A glutamate near the end of a helix stood out in this site on Legionella cytochrome c5, because the starting antibody Fv surrounded it with hydrogen bonds from a single loop.

Target sequence: MRFLSRLLLLLLSTTLWAASHHPQDFLKEVRGRSDEGRQIVNHYCANCHATKPLIELGAPKIGQASDWEPRLKAGLELLFQQADTGINAMPARGGCFECSDEQLKLAILALLPEKVIIDQKLIKKFLEKTNS

Starting Fv: VH: EVQLQESGPSLVKPSQTLSLTCSVTGDSVTDNSWSWIRKFPGNKLEYMGYITTSGNTNYHPSLKSRISITRDTSKNQYYLQLNSVTTEDTATYYCASGTGDVWGAGTTVTVSS VL: DIVLTQSPATLSVTPGDSVSLSCRASQSVLFKLHWYQQKSHESPRLLIKYAAVLESGIPSRFSGSGSGTDFTLSINSVETEDFGMYFCQQAYQEPLTFGGGTKLEIK

Structure prediction before any mutation:
Amino acid sequence: MRFLSRLLLLLLSTTLWAASHHPQDFLKEVRGRSDEGRQIVNHYCANCHATKPLIELGAPKIGQASDWEPRLKAGLELLFQQADTGINAMPARGGCFECSDEQLKLAILALLPEKVIIDQKLIKKFLEKTNS
Amino acid sequence: EVQLQESGPSLVKPSQTLSLTCSVTGDSVTDNSWSWIRKFPGNKLEYMGYITTSGNTNYHPSLKSRISITRDTSKNQYYLQLNSVTTEDTATYYCASGTGDVWGAGTTVTVSS
Amino acid sequence: DIVLTQSPATLSVTPGDSVSLSCRASQSVLFKLHWYQQKSHESPRLLIKYAAVLESGIPSRFSGSGSGTDFTLSINSVETEDFGMYFCQQAYQEPLTFGGGTKLEIK
């Protein structure tokens, strides 16, 4: 009785792992939605960055000003570069290599305190593409 | 280049169902989110809803009991169905990409006896 | 629903004038505010996304500013092709909503 129940639970968990093999389908699904950045955070980032993370590594938490303030002193562009290449225990792009740069920036903005993301000059500069 | 074209009746009687087609060229109907937006007399715009790449739909709450957005991958089209129309549904109807960067030309629908 | 109030309803100007169009949201939409232009007998055209990011192919005389609840579309030196309707649209919360529009017309 107990072995069959445990085996059934193991079989149910494998479907979750199979769904993670199609990241481009997820990114197309959320593209253009009002919550696109938050959806990317929930899918790729929240295990470490949620308010109650599954993995407690001291990562800055979603929306916590005291966590983000020290990391914002060098500006959003450095924060993007660190997310893009990885830093400490954070993997490059949070593992979202299929994200566009815009999608990664929207996800970063969804992690930050609201007082930061209402600064129009900061947001304009961050979301604009430079022509090079 | 993505292009969108609306088609359907220009006149519908009250209590009937309004059915519109959007033909998509330059993209697959399953590779983007697609919207229906309408403009009333007096220039008021309403975002009616959208269908996602997985076929999930999101509808304006005021329309949720009457609206259906569907697609047909073999024809590369998506559709609006609005049930039980009244004269208040008289509008120009647009199909658009989910990001709003591509729009159809619009089709004017009058609901009148 | 988030209500967007645009003012003025009509703005009469001479070509060459610089103008500002206002959009005020009933609650904060952060940076998630877009601007559309619609000329007579045309479909809407996306001008500005995320309050201030100019869409590809849009002339640099257009600019956007604001965040939270107060947003502005500015046109530096209005040209004759700029006359028409301008709508703001919030992308912060569903249902997505549009402002009532500002008509830009020749004086």

The structures and the direction of every change in binding were computed, and none was checked by experiment. HC and LC mark the binder's heavy and light chains, and numbering runs sequentially along each chain, not by an antibody scheme.

That glutamate, target Glu29, was held by HC Thr52, Thr53, Ser54 and Asn56 of CDR-H2, while HC Asp31 paired with target Lys28. In the adjoining loop, the backbone of target Ser34 hydrogen-bonded to LC Lys32. LC Phe31, Tyr50 and Val53 covered a hydrophobic helical surface, and LC Lys49 formed a salt bridge with target Glu102. Each variant was made from the working design, the best one up to that point.

The first variant combined HC p.Thr52Ser with LC p.Tyr92Phe. The threonine had packed against and hydrogen-bonded to target Glu29, and the tyrosine had grazed target Ser34 and Glu114. Adding the pair made no real difference to predicted binding, and it was set aside. Serine kept the hydrogen bond without the packing, and phenylalanine still brushed Ser34, suggesting that neither the threonine methyl nor the tyrosine hydroxyl mattered much.

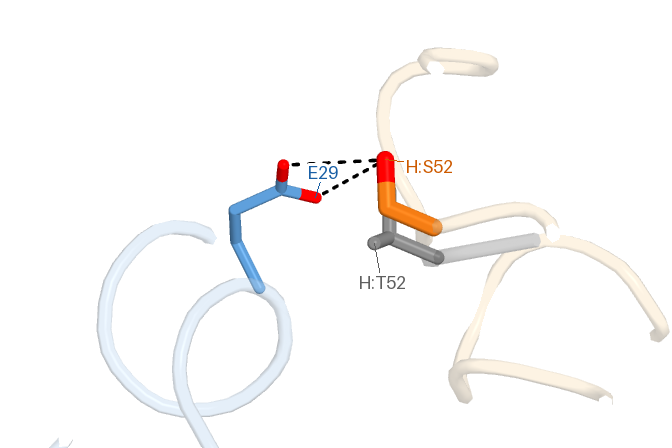
HC p.Thr52Ser beside target Glu29, with the old side chain in gray, the new one in orange and the target in blue. Throughout, dashed lines are the polar contacts of just the one model drawn; the text goes by what most predictions agree on, which may be fewer bonds.

Next came HC p.Ser54Arg with LC p.Phe31Ser. The serine had hydrogen-bonded to target Glu29, and the phenylalanine had lain across target Leu106, Leu109, Ile117, Ile123 and Leu127. With both in place, predicted binding fell sharply. The complex could not be modelled reliably. A small polar residue would cover that hydrophobic patch poorly, although the arginine's share could not be separated.

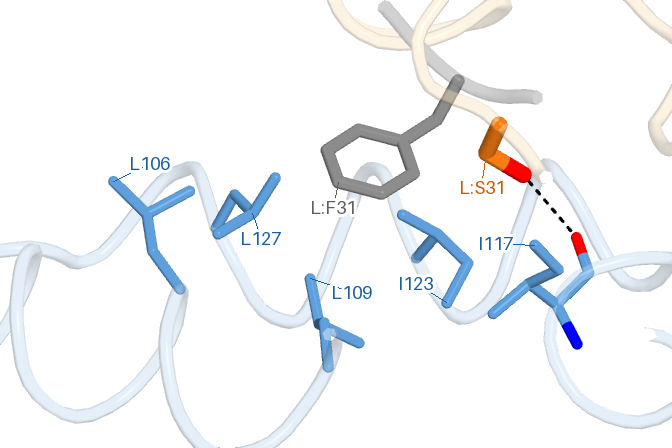
LC p.Phe31Ser with target Leu106, Leu109, Ile117, Ile123 and Leu127.

LC p.Phe31Asn/p.Tyr50Ser replaced the same phenylalanine along with the tyrosine that had rested on target Leu106 and Leu127. Bearing these substitutions, the Fv was predicted to bind far less strongly. Again no dependable pose emerged. Removing both rings probably took away much of the nonpolar surface that the light chain buried against the helices.

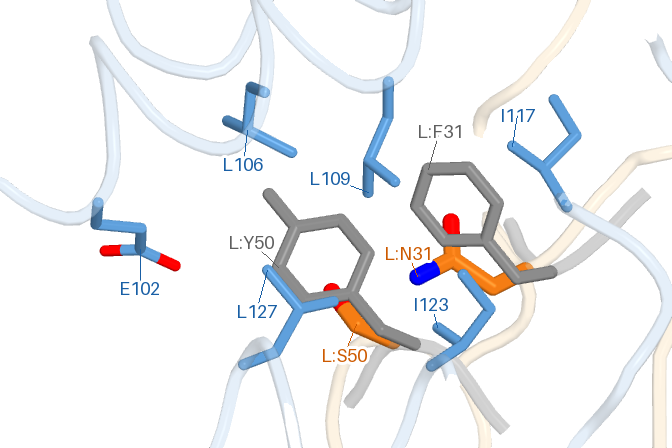
LC p.Phe31Asn/p.Tyr50Ser laid onto the earlier design's pose, with target Glu102, Leu106, Leu109, Ile117, Ile123 and Leu127.

HC p.Thr53Pro was paired with LC p.Gln93Glu. The threonine had packed against target Lys28 and hydrogen-bonded to Glu29 through both side chain and backbone, whereas the glutamine had only skimmed target Ser34. Compared with the working design, the pair was predicted to enhance affinity, and both were carried forward. Proline gave up the hydrogen bonds and lay against Lys28 and Glu29, while the new glutamate stayed peripheral. The ring may have stiffened CDR-H2 in a useful shape, but the added negative charge could also have helped.

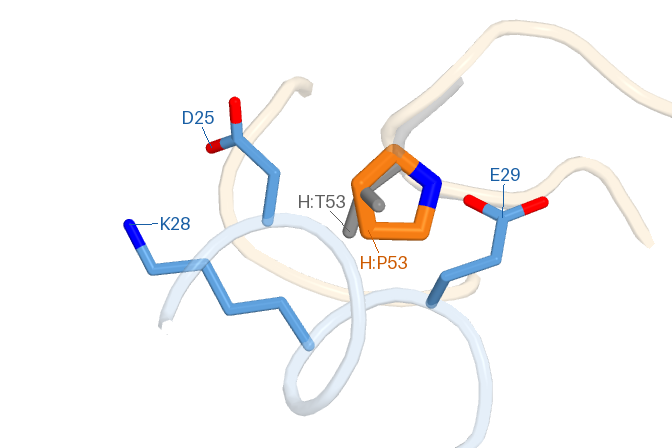
HC p.Thr53Pro with target Asp25, Lys28 and Glu29.

LC p.Ser56Ile changed a CDR-L2 residue that had no persistent contact with the target. The variant was expected to bind about as well as the working design and was not kept. Isoleucine found no steady partner either, which probably explained the indifference. A backbone hydrogen bond appeared between LC Gly66 and target Gln120, without evident benefit.

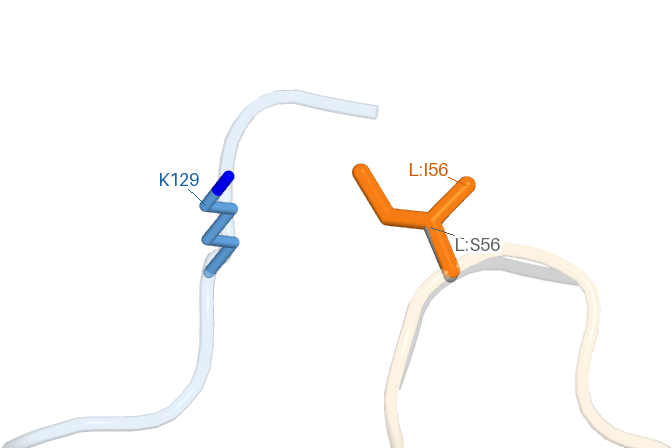
LC p.Ser56Ile with target Lys129.

HC p.Thr52Ile came with LC p.Glu94Met, replacing a hydrogen-bond partner of target Glu29 and a glutamate at the fringe of target Ser34. Adding them made predicted binding much weaker. There was no trustworthy pose to inspect. Isoleucine keeps threonine's branching but lacks its hydroxyl, so it may have crowded the Glu29 carboxylate with nothing polar to offer, though the methionine could have contributed.

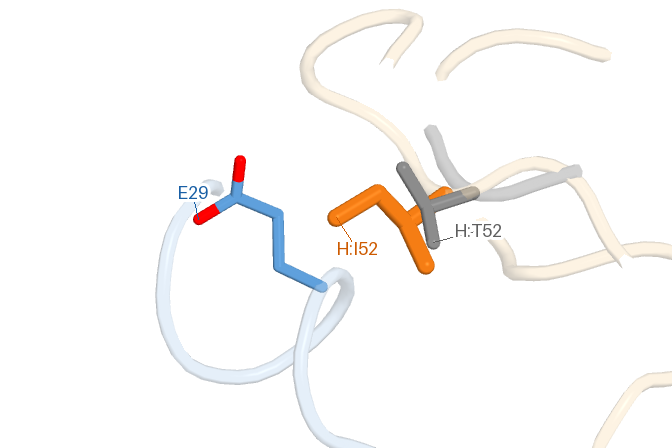
HC p.Thr52Ile with target Glu29.

In CDR-H3, HC p.Gly98Leu put a side chain where glycine had scarcely reached target Gly32. With leucine in place, predicted binding rose, and this became the working design. Leucine settled against target Gly32 and Arg33, apparently filling vacant space over the loop, where the target's own glycine allowed a close approach. HC Tyr50 also gained packing against target Arg33, and HC Asp31 against target Lys28, although LC Lys49 now sat near the like charge of target Arg31.

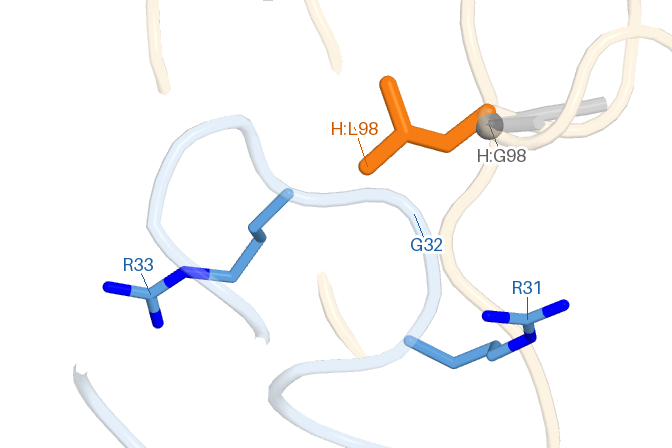
HC p.Gly98Leu with target Arg31, Gly32 and Arg33.

HC p.Thr99Ser and LC p.Phe31Met followed. The threonine had leaned on target Arg31, and the phenylalanine on target Leu106, Leu109, Ile123 and Leu127. Bearing both, the Fv was predicted to bind less strongly. Serine merely grazed target Gly32, and methionine reached target Gln120 and Ile123 but left the leucines. LC Tyr50 also lost contact with target Glu102. A flexible chain seemed a poor stand-in for the broad ring, but the lost packing on Arg31 could have mattered too.

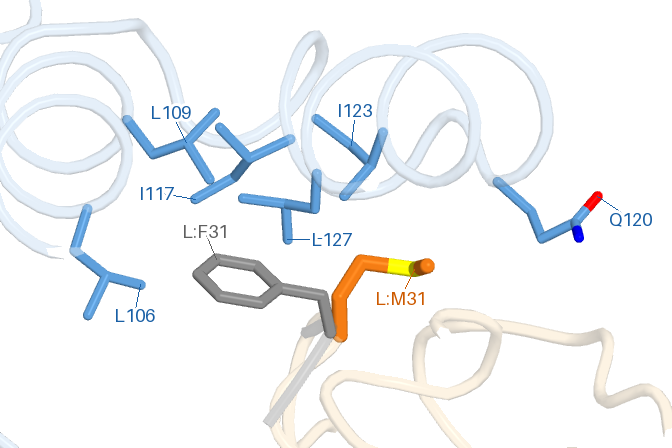
LC p.Phe31Met with target Leu106, Leu109, Ile117, Gln120, Ile123 and Leu127.

HC p.Leu98Tyr with LC p.Ala91Ser altered the leucine lying on target Gly32 and Arg33 and an alanine just touching target Ser34. Relative to the working design, the pair was predicted to reduce affinity greatly. No reliable arrangement of the complex was found. Tyrosine may have been too long and rigid for the space over the loop, but it was never tested without the serine.

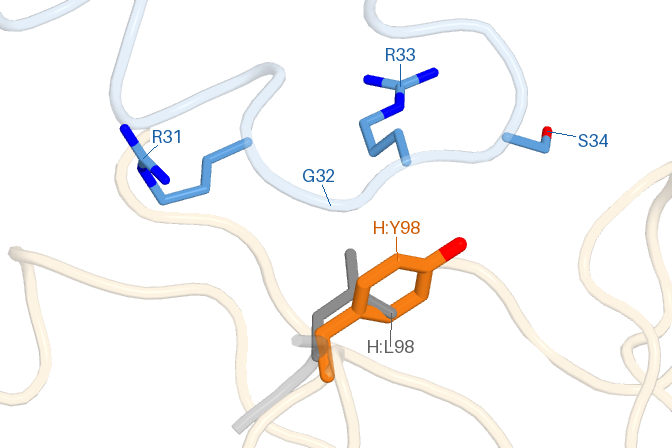
HC p.Leu98Tyr with target Arg31, Gly32, Arg33 and Ser34.

HC p.Tyr50Pro/p.Pro53Met replaced the tyrosine against target Arg33 and the proline against target Lys28 and Glu29. This variant was expected to bind less tightly than the working design. Methionine contacted target Asp25, Lys28 and Glu29 and made a backbone hydrogen bond to Glu29, but the new proline had no steady partner. The salt bridge from HC Asp31 to Lys28 disappeared, as did the hydrogen bond from HC Asn56 to Glu29. Moving the proline plausibly distorted the surrounding loops.

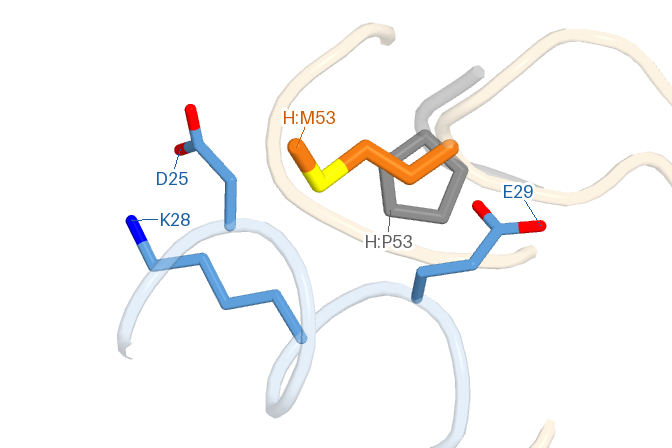
HC p.Pro53Met with target Asp25, Lys28 and Glu29.

LC p.Ala91Gly trimmed the alanine beside target Ser34. Adding it left predicted binding essentially the same, and alanine was retained. Glycine still brushed Ser34, and LC Tyr50 lost its packing against target Glu102. Neither that contact nor the methyl group appeared to carry much weight.

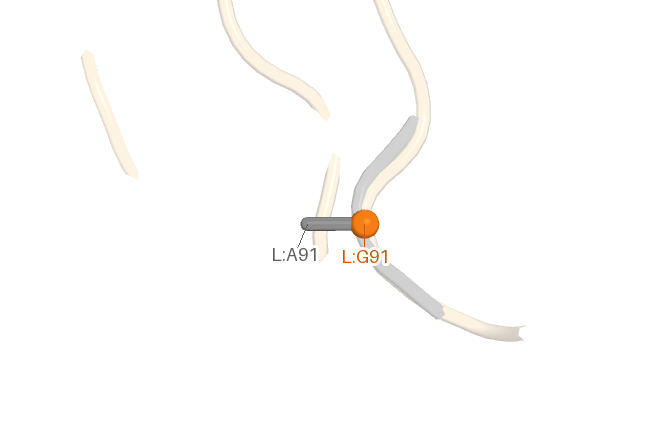
LC p.Ala91Gly, with no target residue close enough to be drawn.

HC p.Leu98Arg placed a positive charge where leucine had covered target Gly32 and Arg33. With arginine in place, predicted binding fell. It kept both contacts and even hydrogen-bonded to the backbone of target Glu29, but HC Tyr50 came away from Arg33. That loss, and the cost of bringing a cation near target Arg31 and Arg33, probably outweighed the new bond.

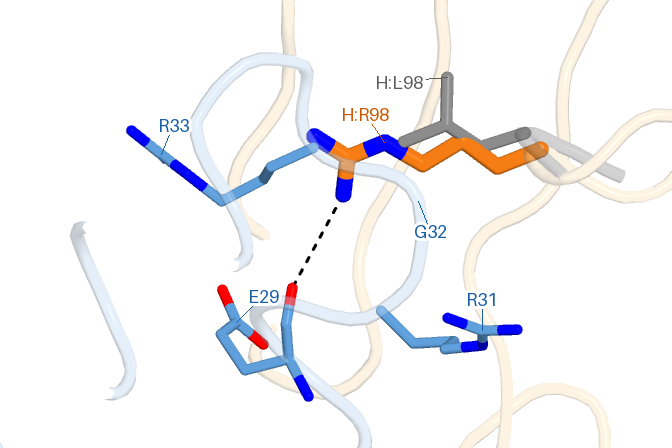
HC p.Leu98Arg with target Glu29, Arg31, Gly32 and Arg33.

LC p.Leu30Lys changed a CDR-L1 residue that had rested on target Ile117. Bearing the lysine, the Fv was predicted to bind with much the same strength, so leucine stayed. Lysine packed against target Ile117 and Glu114 and formed a salt bridge with the latter. Exposed ion pairs often barely repay the water they displace, which may have been the case here.

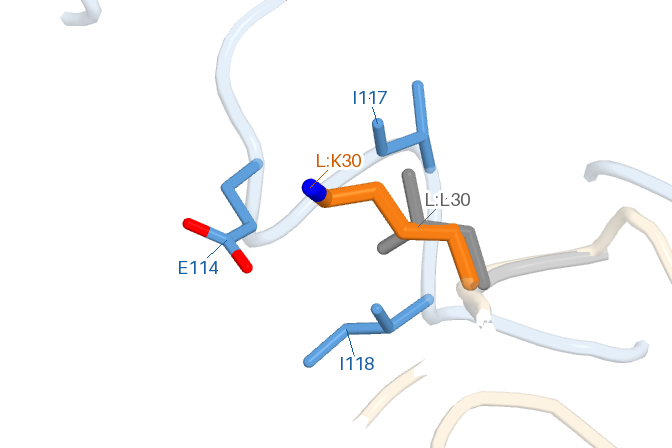
LC p.Leu30Lys with target Glu114, Ile117 and Ile118.

LC p.Glu93Asn removed the charge from a residue that only skimmed target Ser34. Compared with the working design, it was predicted to preserve affinity, and it was not adopted. Asparagine made the same marginal contact. The charge therefore seemed dispensable, which pointed indirectly to HC Pro53 in the earlier paired gain, without proving it.

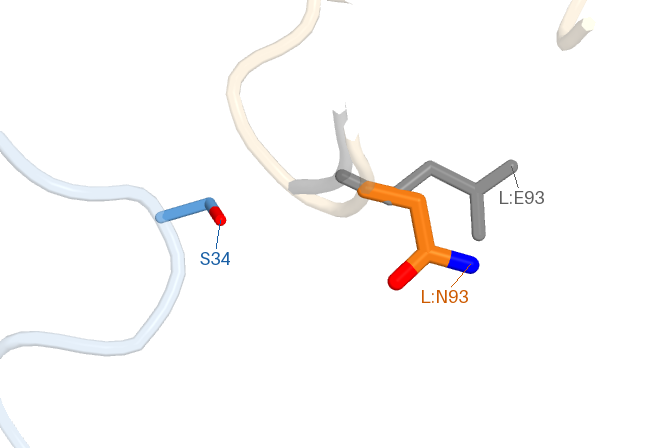
LC p.Glu93Asn with target Ser34.

HC p.Asn32Asp was combined with LC p.Ala91Asn. The CDR-H1 asparagine had lacked a steady target contact, and the alanine had only grazed target Ser34. The variant was expected to bind more tightly than the working design and took its place. HC Asp32 formed a salt bridge with target Arg31, while LC Asn91 hydrogen-bonded to the backbone of target Gly32 and packed against Ser34. Among other shifts, LC Lys49 no longer sat close to Arg31, and LC Phe31 regained target Ile117. Both substitutions gave the basic loop a complementary polar partner, so either or both could have been responsible.

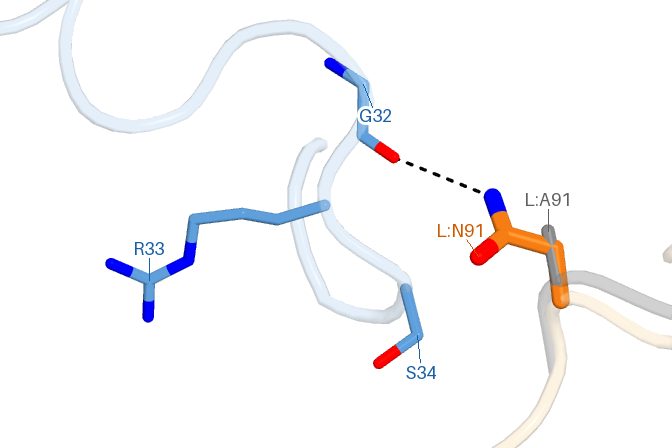
LC p.Ala91Asn with target Gly32, Arg33 and Ser34.

LC p.Asn91Ile then exchanged that partner of target Gly32 and Ser34 for a nonpolar residue of similar size. Adding it made predicted binding weaker. Isoleucine lost the hydrogen bond and made only glancing contact with target Arg33 and Ser34. The amide's fit to the exposed backbone, more than its bulk, seemed to be what counted.

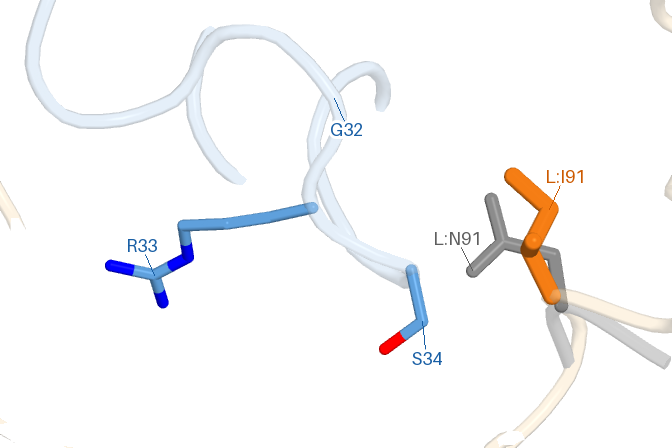
LC p.Asn91Ile with target Gly32, Arg33 and Ser34.

HC p.Thr52Arg/p.Ser54Arg replaced small hydroxyl residues that had both hydrogen-bonded to target Glu29. With the arginines in place, predicted binding stayed about level, and they were not kept. HC Arg52 formed a salt bridge with Glu29 but also lay against the like-charged target Arg33. HC Arg54 packed against Glu29 and retained the backbone hydrogen bond, while HC Asn56 lost its bond. The new attraction was probably offset by repulsion and lost hydrogen bonding.

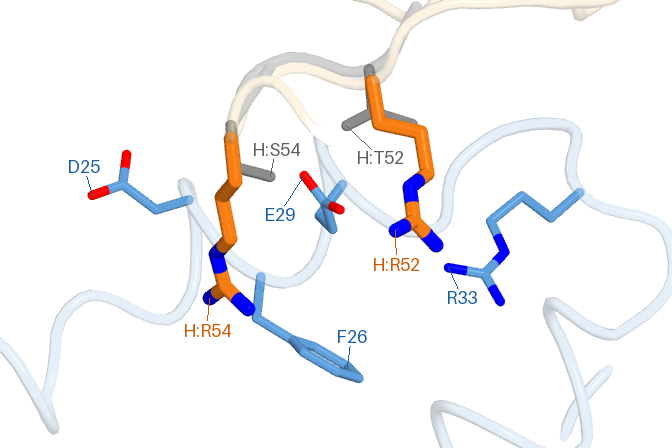
HC p.Thr52Arg/p.Ser54Arg with target Asp25, Phe26, Glu29 and Arg33.

The best design overall carried HC p.Asn32Asp/p.Thr53Pro/p.Gly98Leu and LC p.Ala91Asn/p.Gln93Glu. It was predicted to bind far better than the starting Fv, with moderate confidence in the modelled interface.

Final Fv: VH: EVQLQESGPSLVKPSQTLSLTCSVTGDSVTDDSWSWIRKFPGNKLEYMGYITPSGNTNYHPSLKSRISITRDTSKNQYYLQLNSVTTEDTATYYCASLTGDVWGAGTTVTVSS VL: DIVLTQSPATLSVTPGDSVSLSCRASQSVLFKLHWYQQKSHESPRLLIKYAAVLESGIPSRFSGSGSGTDFTLSINSVETEDFGMYFCQQNYEEPLTFGGGTKLEIK

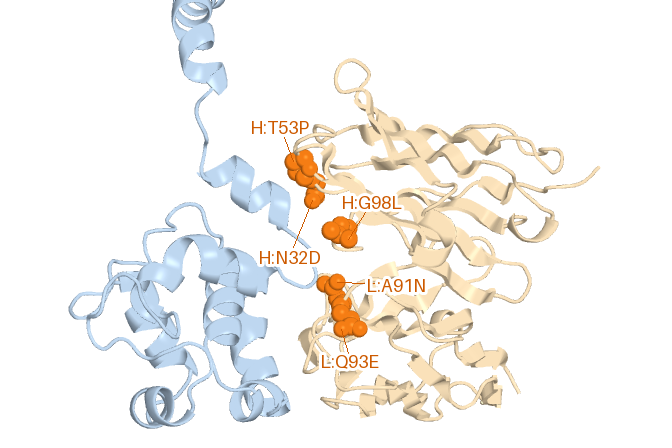
The whole final complex, with the target in pale blue, the binder in pale orange and the side chains that differ from the start as orange spheres.

Taken together, the predictions favored a binder that met each part of the site with different chemistry. On the helical patch of target Leu106, Leu109, Ile117, Ile123 and Leu127, they favored aromatic cover from LC Phe31 and Tyr50. Every variant that replaced the phenylalanine lost ground, although each carried a second substitution. Around target Lys28 and Glu29, they favored an acid at HC 31, proline at HC 53 and hydrogen-bond donors at HC 52, 54 and 56, where small side chains sufficed. Along the target loop from Arg31 to Ser34, they favored an acid at HC 32, packing from HC Tyr50 and Thr99, a medium aliphatic residue at HC 98 and an amide at LC 91. HC Leu98 and LC Asn91 had the cleanest support, because both were tested by single substitutions.

The predictions argued against arginine at HC 98 and isoleucine at LC 91 and, on paired evidence only, against tyrosine at HC 98, isoleucine at HC 52 and proline at HC 50. The substitutions tried at LC 30, 56, 92 and 93 offered no clear predicted gain of their own, even when one added a salt bridge.